# Nanobody edits against the desampylating metalloprotease JAMM1

Target, JAMM1: MLELGRAAYDAVLDHARADAPREACGALLGYCEDDRVLVEAVRRVPNVADAPRLTYELDPETTLSVFDEAEATGREVVGFYHSHPAGPAQMSDTDREEASWPGYVYVLASLAARPALLDAWTWTGERFEREAVVLRED

Starting nanobody (both chains numbered sequentially): QVQLVESGGGLVQPGGSLRLSCVASGFTFRYYAINWFRQAPGKEREFVAGVVLIYNRTYYADSVKGRFTVSRDDAKNTVYLQMNSLKPEDTGVYYCKRSGPSGSDHLWGQGTQVTVSS

Predicted structure:
């Protein structure tokens, strides 16, 4: 189960809208418990993919800086997000091939959905398993 | 130079043990996952076990859970796969793979052969 506040939820969608038609991406900061991932903050990371309208690649230097920030503020990076500005609200075959951190949550922001929404999955090392998204009041 | 080198494979009897090593060089080790895969002859490569190094989160395929253990030595930039209670079904080439949070950071080692046979 993924839990996040309204501010974090909106920040992901705002980033996705700002970068469309390019895929936006970034990191989720907070805490991980046995069956719960608690998101406290969101950090944008530049998409450095060669074809950014079709896929995403987190900028390595910015990603390392986000890990350093999380550590310095007593948080963890608990997951990652990216957007589909026009594509379906599901993980693609490319997304499955690119996911590589077992136990991490991957959030998808879908702008073509009505209304626009976030979905979440946990990568098991071999497949995505759907996660419930719980929106909490800040 | 960015590379992964596996070692420690060999021939072992059923019920035996081996320890595989994956030595990484040329990158900041702690910000990646190191995953072990294996490939038996005529079969597809399959996930075995892995570790997300920064948080020491380990994961195991069901077929090896309780028998295999992932560990690391950060001073040597090395991840280990301790394989106990080996079975003939564990026979294959074992690969380590470095993975970032997105697919652009993938790197495969060359593999090490494990053979479990009477």
């Amino acid at each position: 189960m993924l839990e996040l506040g309204r501010a974090a939820y909106d920040a992901v969608l705002d980033h996705a809208r700002a970068d469309a038609p390019r895929e936006a991406c970034g990191a989720l900061l907070g805490y991980c418990e046995d069956d719960r991932v608690l998101v406290e903050a969101v950090r944008r990371v530049p998409n450095v993919a060669d074809a950014p309208r079709l896929t995403y690649e987190l900028d390595p230097e910015t990603t390392l800086s986000v890990f350093d920030e999380a550590e310095a503020t007593g948080r963890e990076v608990v997951g990652f997000y990216h957007s589909h500005p026009a594509g379906p609200a599901q993980m693609s075959d490319t997304d499955r091939e690119e996911a590589s951190w077992p136990g991490y949550v991957y959030v998808l922001a879908s702008l073509a959905a009505r209304p626009a929404l976030l979905d979440a999955w946990t990568w098991t090392g071999e497949r995505f398993e759907r996660e419930a998204v719980v929106l909490r009041e800040d | 130079q960015v590379q992964l080198v596996e070692s420690g494979g060999g021939l072992v009897q059923p019920g035996g043990s081996l320890r595989l090593s994956c030595v990484a060089s040329g990158f900041t080790f702690r910000y990646y996952a190191i995953n072990w895969f294996r490939q038996a002859p005529g079969k597809e490569r399959e996930f075995v076990a892995g570790v997300v190094l920064i948080y020491n989160r380990t994961y195991y395929a069901d077929s090896v859970k309780g028998r295999f253990t992932v560990s690391r030595d950060d001073a040597k930039n090395t991840v280990y796969l301790q394989m106990n209670s080996l079975k003939p079904e564990d026979t294959g080439v074992y690969y380590c793979k470095r993975s970032g949070p997105s697919g652009s950071d993938h790197l495969w080692g060359q593999g090490t052969q494990v053979t479990v046979s009477s």

All structures and binding effects here are computed rather than measured.

## R57G, S102Y and H106R

How do these edits compare with the starting baseline?

Prediction: The variant ranks worse. Binder R57 originally forms a salt bridge with target E76, S102 rests against target Y56, and H106 only grazes the surface. Glycine cannot keep that bridge, but no reliable pose emerges and no single edit can be blamed.

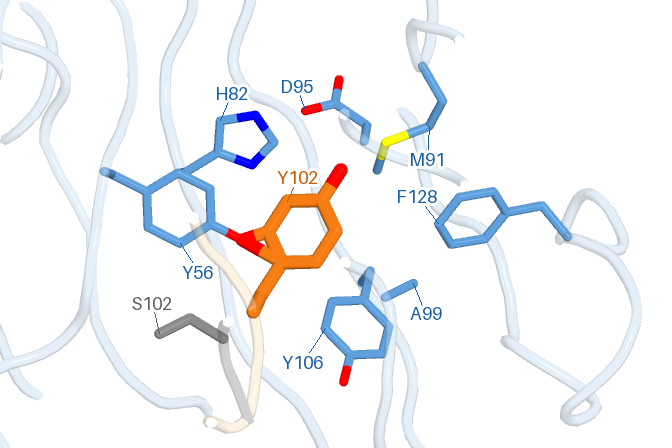
S102Y near target Y56 and Y106, with the old side chain gray, the new one orange and target residues blue. In every panel, a dashed line is a polar contact in that particular model; the text goes by what most predictions agree on, which may be fewer bonds.

## Y59W, P101V and S102F

What comes of enlarging binder positions 59 and 102 while replacing a proline?

Prediction: The combination is predicted to be neutral. W59 adds a hydrogen bond to the target's T124 backbone. V101 reaches target T63 and F67 but loses proline's backbone bond to target Y106, while F102 trades target Y56 for L58. Gains and losses may cancel.

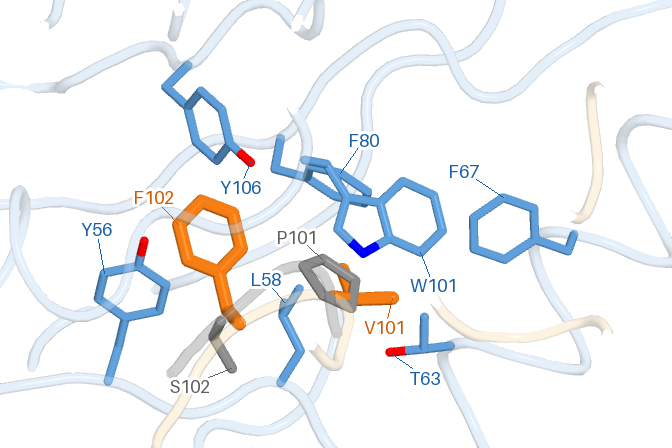
P101V and S102F among target Y56, L58, F67, F80 and W101.

## V52I

Does an extra methylene in CDR2 matter?

Prediction: It is predicted to be tolerated, with no clear gain. Isoleucine lies against target W101 and Y104 just as valine does, so either branched hydrophobe seems to suit these rings.

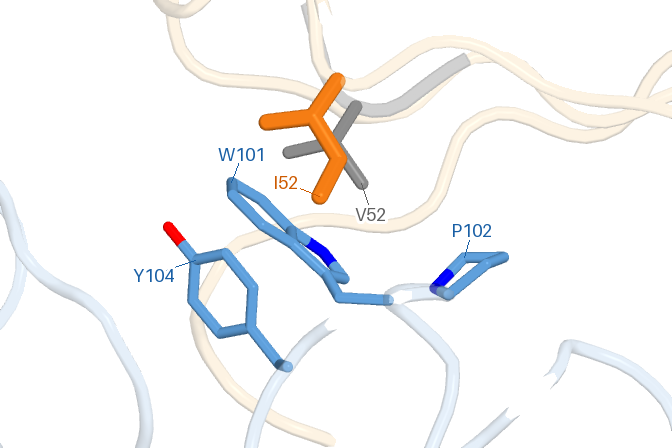
V52I beside target W101, P102 and Y104.

## Y32W, Y55R and S102K

How does the binder fare with a larger ring and added positive charge?

Prediction: It ranks about level with the baseline, in a shifted pose. Binder position 32 still only brushes target W101. R55 gains a salt bridge to target E76 but gives up tyrosine's contacts with V77 and Y104. K102 adds hydrogen bonds to target T55 and the Y56 backbone, perhaps offsetting those losses.

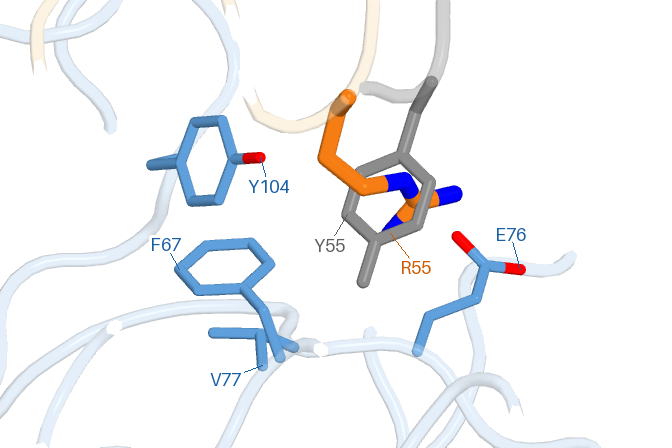
Y55R near target F67, E76, V77 and Y104.

## V52I, G100D and S102G

What happens when V52I accompanies two CDR3 edits?

Prediction: The trio is predicted to boost binding and becomes the baseline. Binder I52 and D100 keep their predecessors' contacts, while G102 replaces packing against target Y56 with a backbone hydrogen bond. The pose shifts, moving binder R30 from target E71 to D68 and L64, and binder Y31 toward target P60. Since V52I alone is neutral, the gain probably involves CDR3, though neither edit there is isolated.

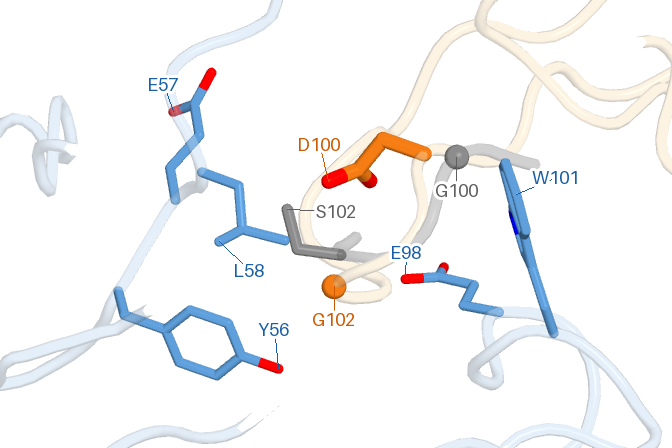
S102G and G100D near target Y56, E57, E98 and W101.

## A33D

Can CDR1 position 33 take an acid?

Prediction: The edit is predicted to be severely damaging. Binder A33 sits against target W101, and with aspartate no dependable pose is found. Burying a charge against that ring is a plausible cost.

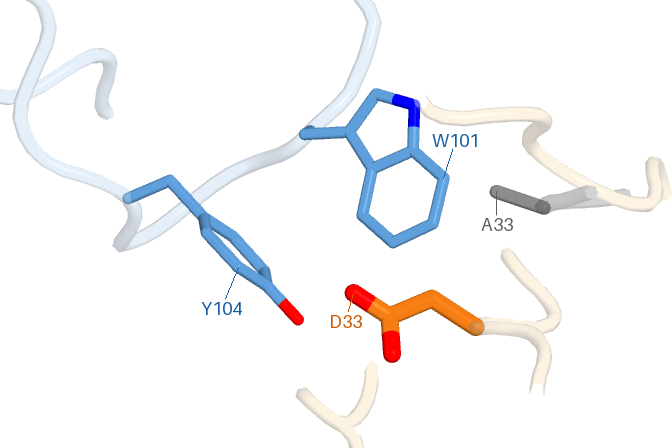
A33D beside target W101 and Y104.

## D105E

What does lengthening this CDR3 acid do?

Prediction: It is expected to hurt. Neither residue contacts the target steadily. The pose shifts, taking binder Y31 off target P60 and T63 and toward D68, but the contacts give no clear cause.

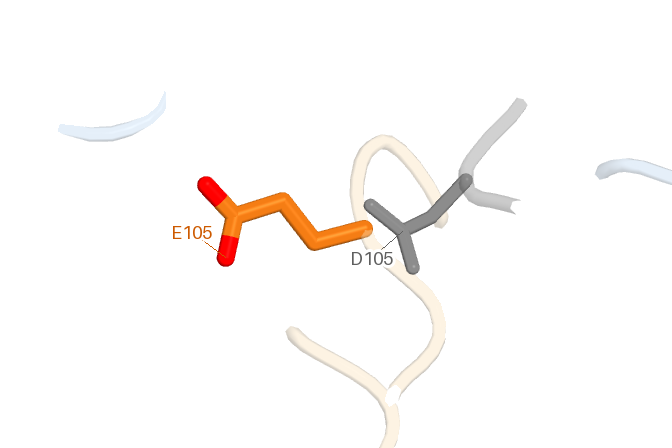
D105E, with no target residue close enough to draw.

## Y31M

Can methionine stand in for this CDR1 tyrosine?

Prediction: The variant ranks far worse. Binder Y31 covers target P60, T63 and L64, whereas methionine retains only L64. A broad ring apparently covers this patch better than a narrow, flexible chain.

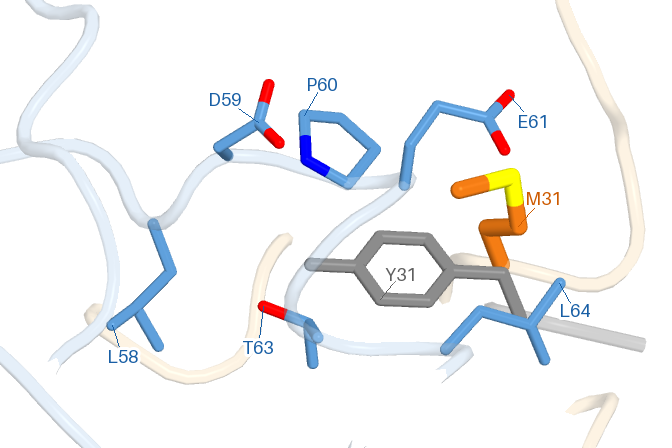
Y31M near target P60, T63 and L64.

## I52N, D100G and G102S

What if binder position 52 turns polar while 100 and 102 revert?

Prediction: Binding is predicted to diminish sharply. N52 hydrogen-bonds to target Y104 but leaves W101, G100 loses the backbone bond to target W101, and S102 meets target E57 instead of Y56. This variant differs from the neutral V52I variant only at 52, suggesting that asparagine adds to the cost of the reversions.

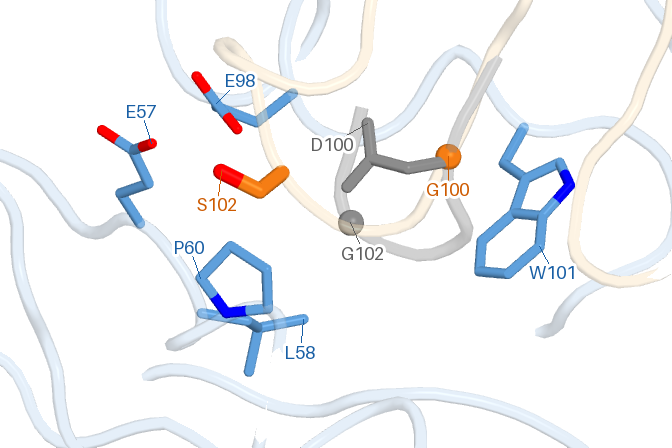
G102S and D100G near target E57, E98 and W101, with the old binder overlaid on the new pose.

## A33N

How does an uncharged amide do at binder position 33?

Prediction: It is predicted to be deleterious, though less so than aspartate. Asparagine still touches target W101, but the pose shifts. Together, these edits suggest that the site prefers something small and nonpolar.

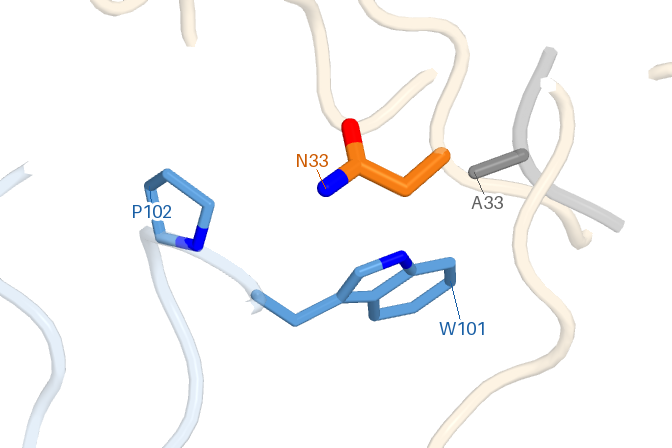
A33N beside target W101 and P102.

## G102L

What does a hydrophobic side chain bring to this CDR3 glycine position?

Prediction: The variant ranks worse. Leucine nestles among target Y56, L58, F80 and Y106, but glycine's backbone bond to Y56 disappears, and binder S104 leaves target E57. Loop geometry may matter more here than added packing.

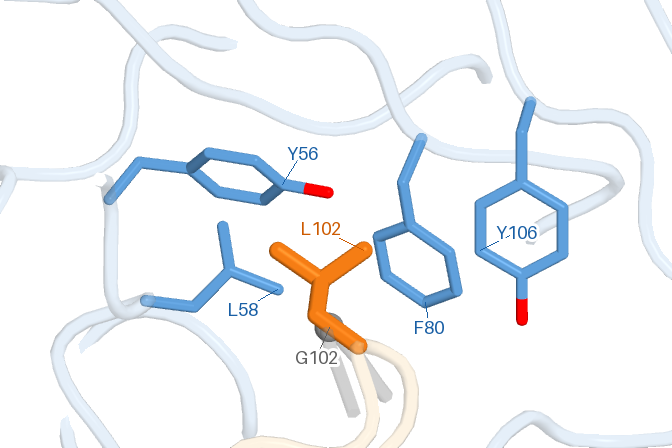
G102L among target Y56, L58, F80 and Y106.

## P101I

Can isoleucine replace the CDR3 proline?

Prediction: The swap is expected to hurt. Isoleucine keeps target F80 and W101 and adds T63, L64 and F67, yet the backbone bond to target Y106 goes and the pose shifts. Proline may help shape the loop, although valine is tolerated here alongside other edits.

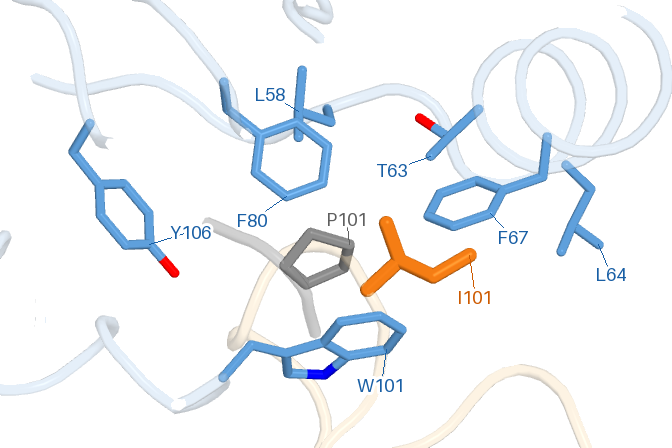
P101I among target T63, L64, F67, F80, W101 and Y106.

## F29S

What follows from trading a CDR1 phenylalanine for serine?

Prediction: The edit is predicted to be advantageous, and this variant becomes the baseline. Neither residue holds a steady target contact. In the shifted pose, binder R30 regains target E71, and binder Y31 regains F67 and its hydrogen bond to D68. Similar shifts accompany worse variants, so these contacts alone do not explain the gain.

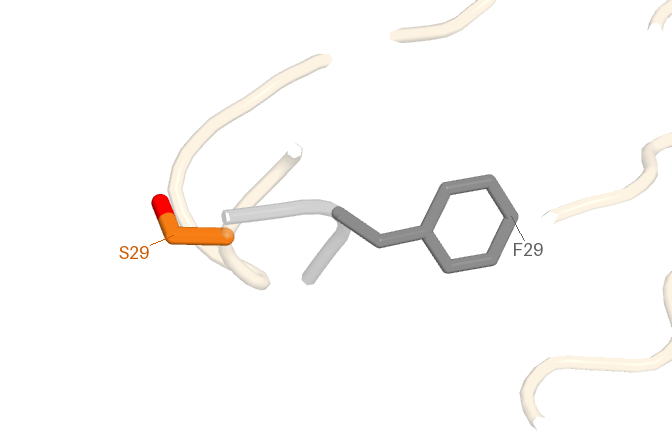
F29S, with the old binder overlaid on the new pose and no target residue close enough to draw.

## I34M, I52V and D100G

How do two reversions combine with methionine at binder position 34?

Prediction: Together they are predicted to diminish binding. Position 34 still lacks steady target contact, V52 keeps target W101 and Y104, and G100 keeps the backbone bond to W101. Elsewhere, binder R30 loses target D68 and binder N35 loses target P102. The responsible edit remains unclear.

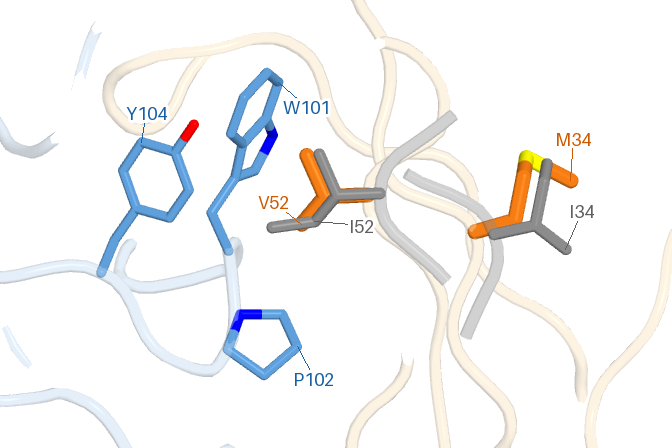
I52V and I34M, with target W101, P102 and Y104.

## N35D

Does it matter whether binder position 35 is an amide or an acid?

Prediction: The acid ranks worse. N35 hydrogen-bonds to the target's S100 backbone and leans on P102, while aspartate loses the bond and hardly reaches P102. Binder I54 also leaves target F67 and W101. The amide probably supplies a donor that a carboxylate lacks.

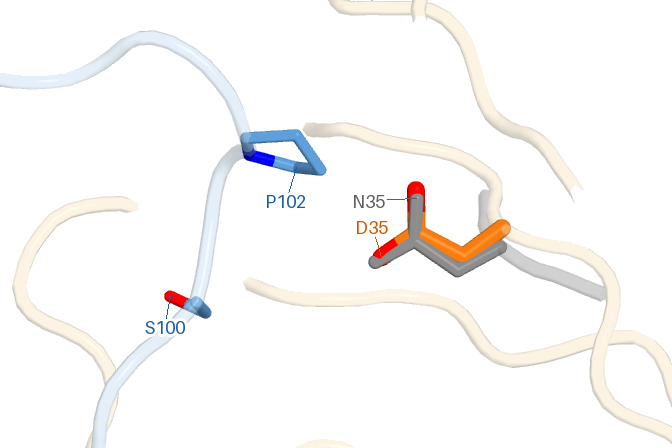
N35D beside target S100 and P102.

## Y59F

What does removing this CDR2 hydroxyl do?

Prediction: The edit is predicted to be neutral, so the baseline stays. Phenylalanine covers target P102 and G103 as tyrosine does, suggesting that the ring does the work.

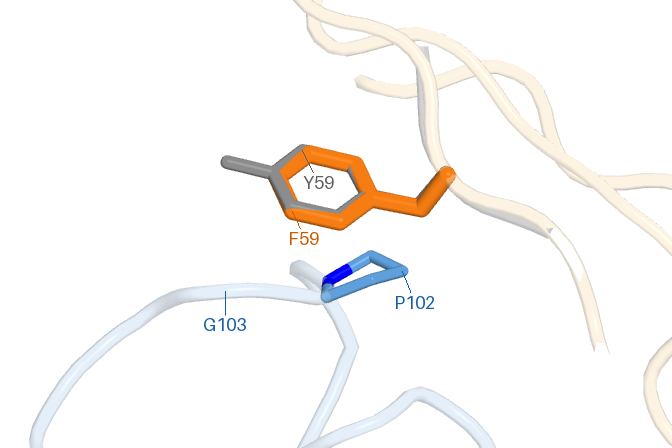
Y59F beside target P102 and G103.

## The best design and what JAMM1 wants

The best design carries F29S, V52I, G100D and S102G. It ranks far better than the start, with a moderately confident predicted interface.

Final nanobody: QVQLVESGGGLVQPGGSLRLSCVASGFTSRYYAINWFRQAPGKEREFVAGVILIYNRTYYADSVKGRFTVSRDDAKNTVYLQMNSLKPEDTGVYYCKRSDPGGSDHLWGQGTQVTVSS

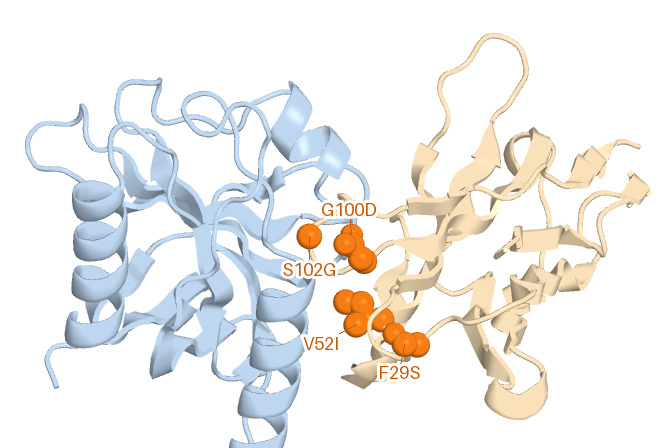
The final complex, with the target pale blue, the binder pale orange and side chains differing from the start as orange spheres.

The predictions favor nonpolar cover around target W101: small alanine at binder 33, a branched hydrophobe at 52, and the modelled packing of binder I54 and P101. They also favor tyrosine at binder 31 against target L64 and F67, an amide at 35 for the target's S100 backbone, and an aromatic ring at 59 over target P102. Binder R30 pairs with target D68 and E71, and binder R57 with target E76, though neither arginine is tested alone.

In the binder's loops, the predictions prefer S29 and the D100 and G102 combination, for reasons the contacts only partly reveal. They disfavor aspartate or asparagine at 33, methionine at 31, aspartate at 35, glutamate at 105 and probably asparagine at 52. Isoleucine at 101 and leucine at 102 are also best avoided, since both touch more of the target yet rank worse.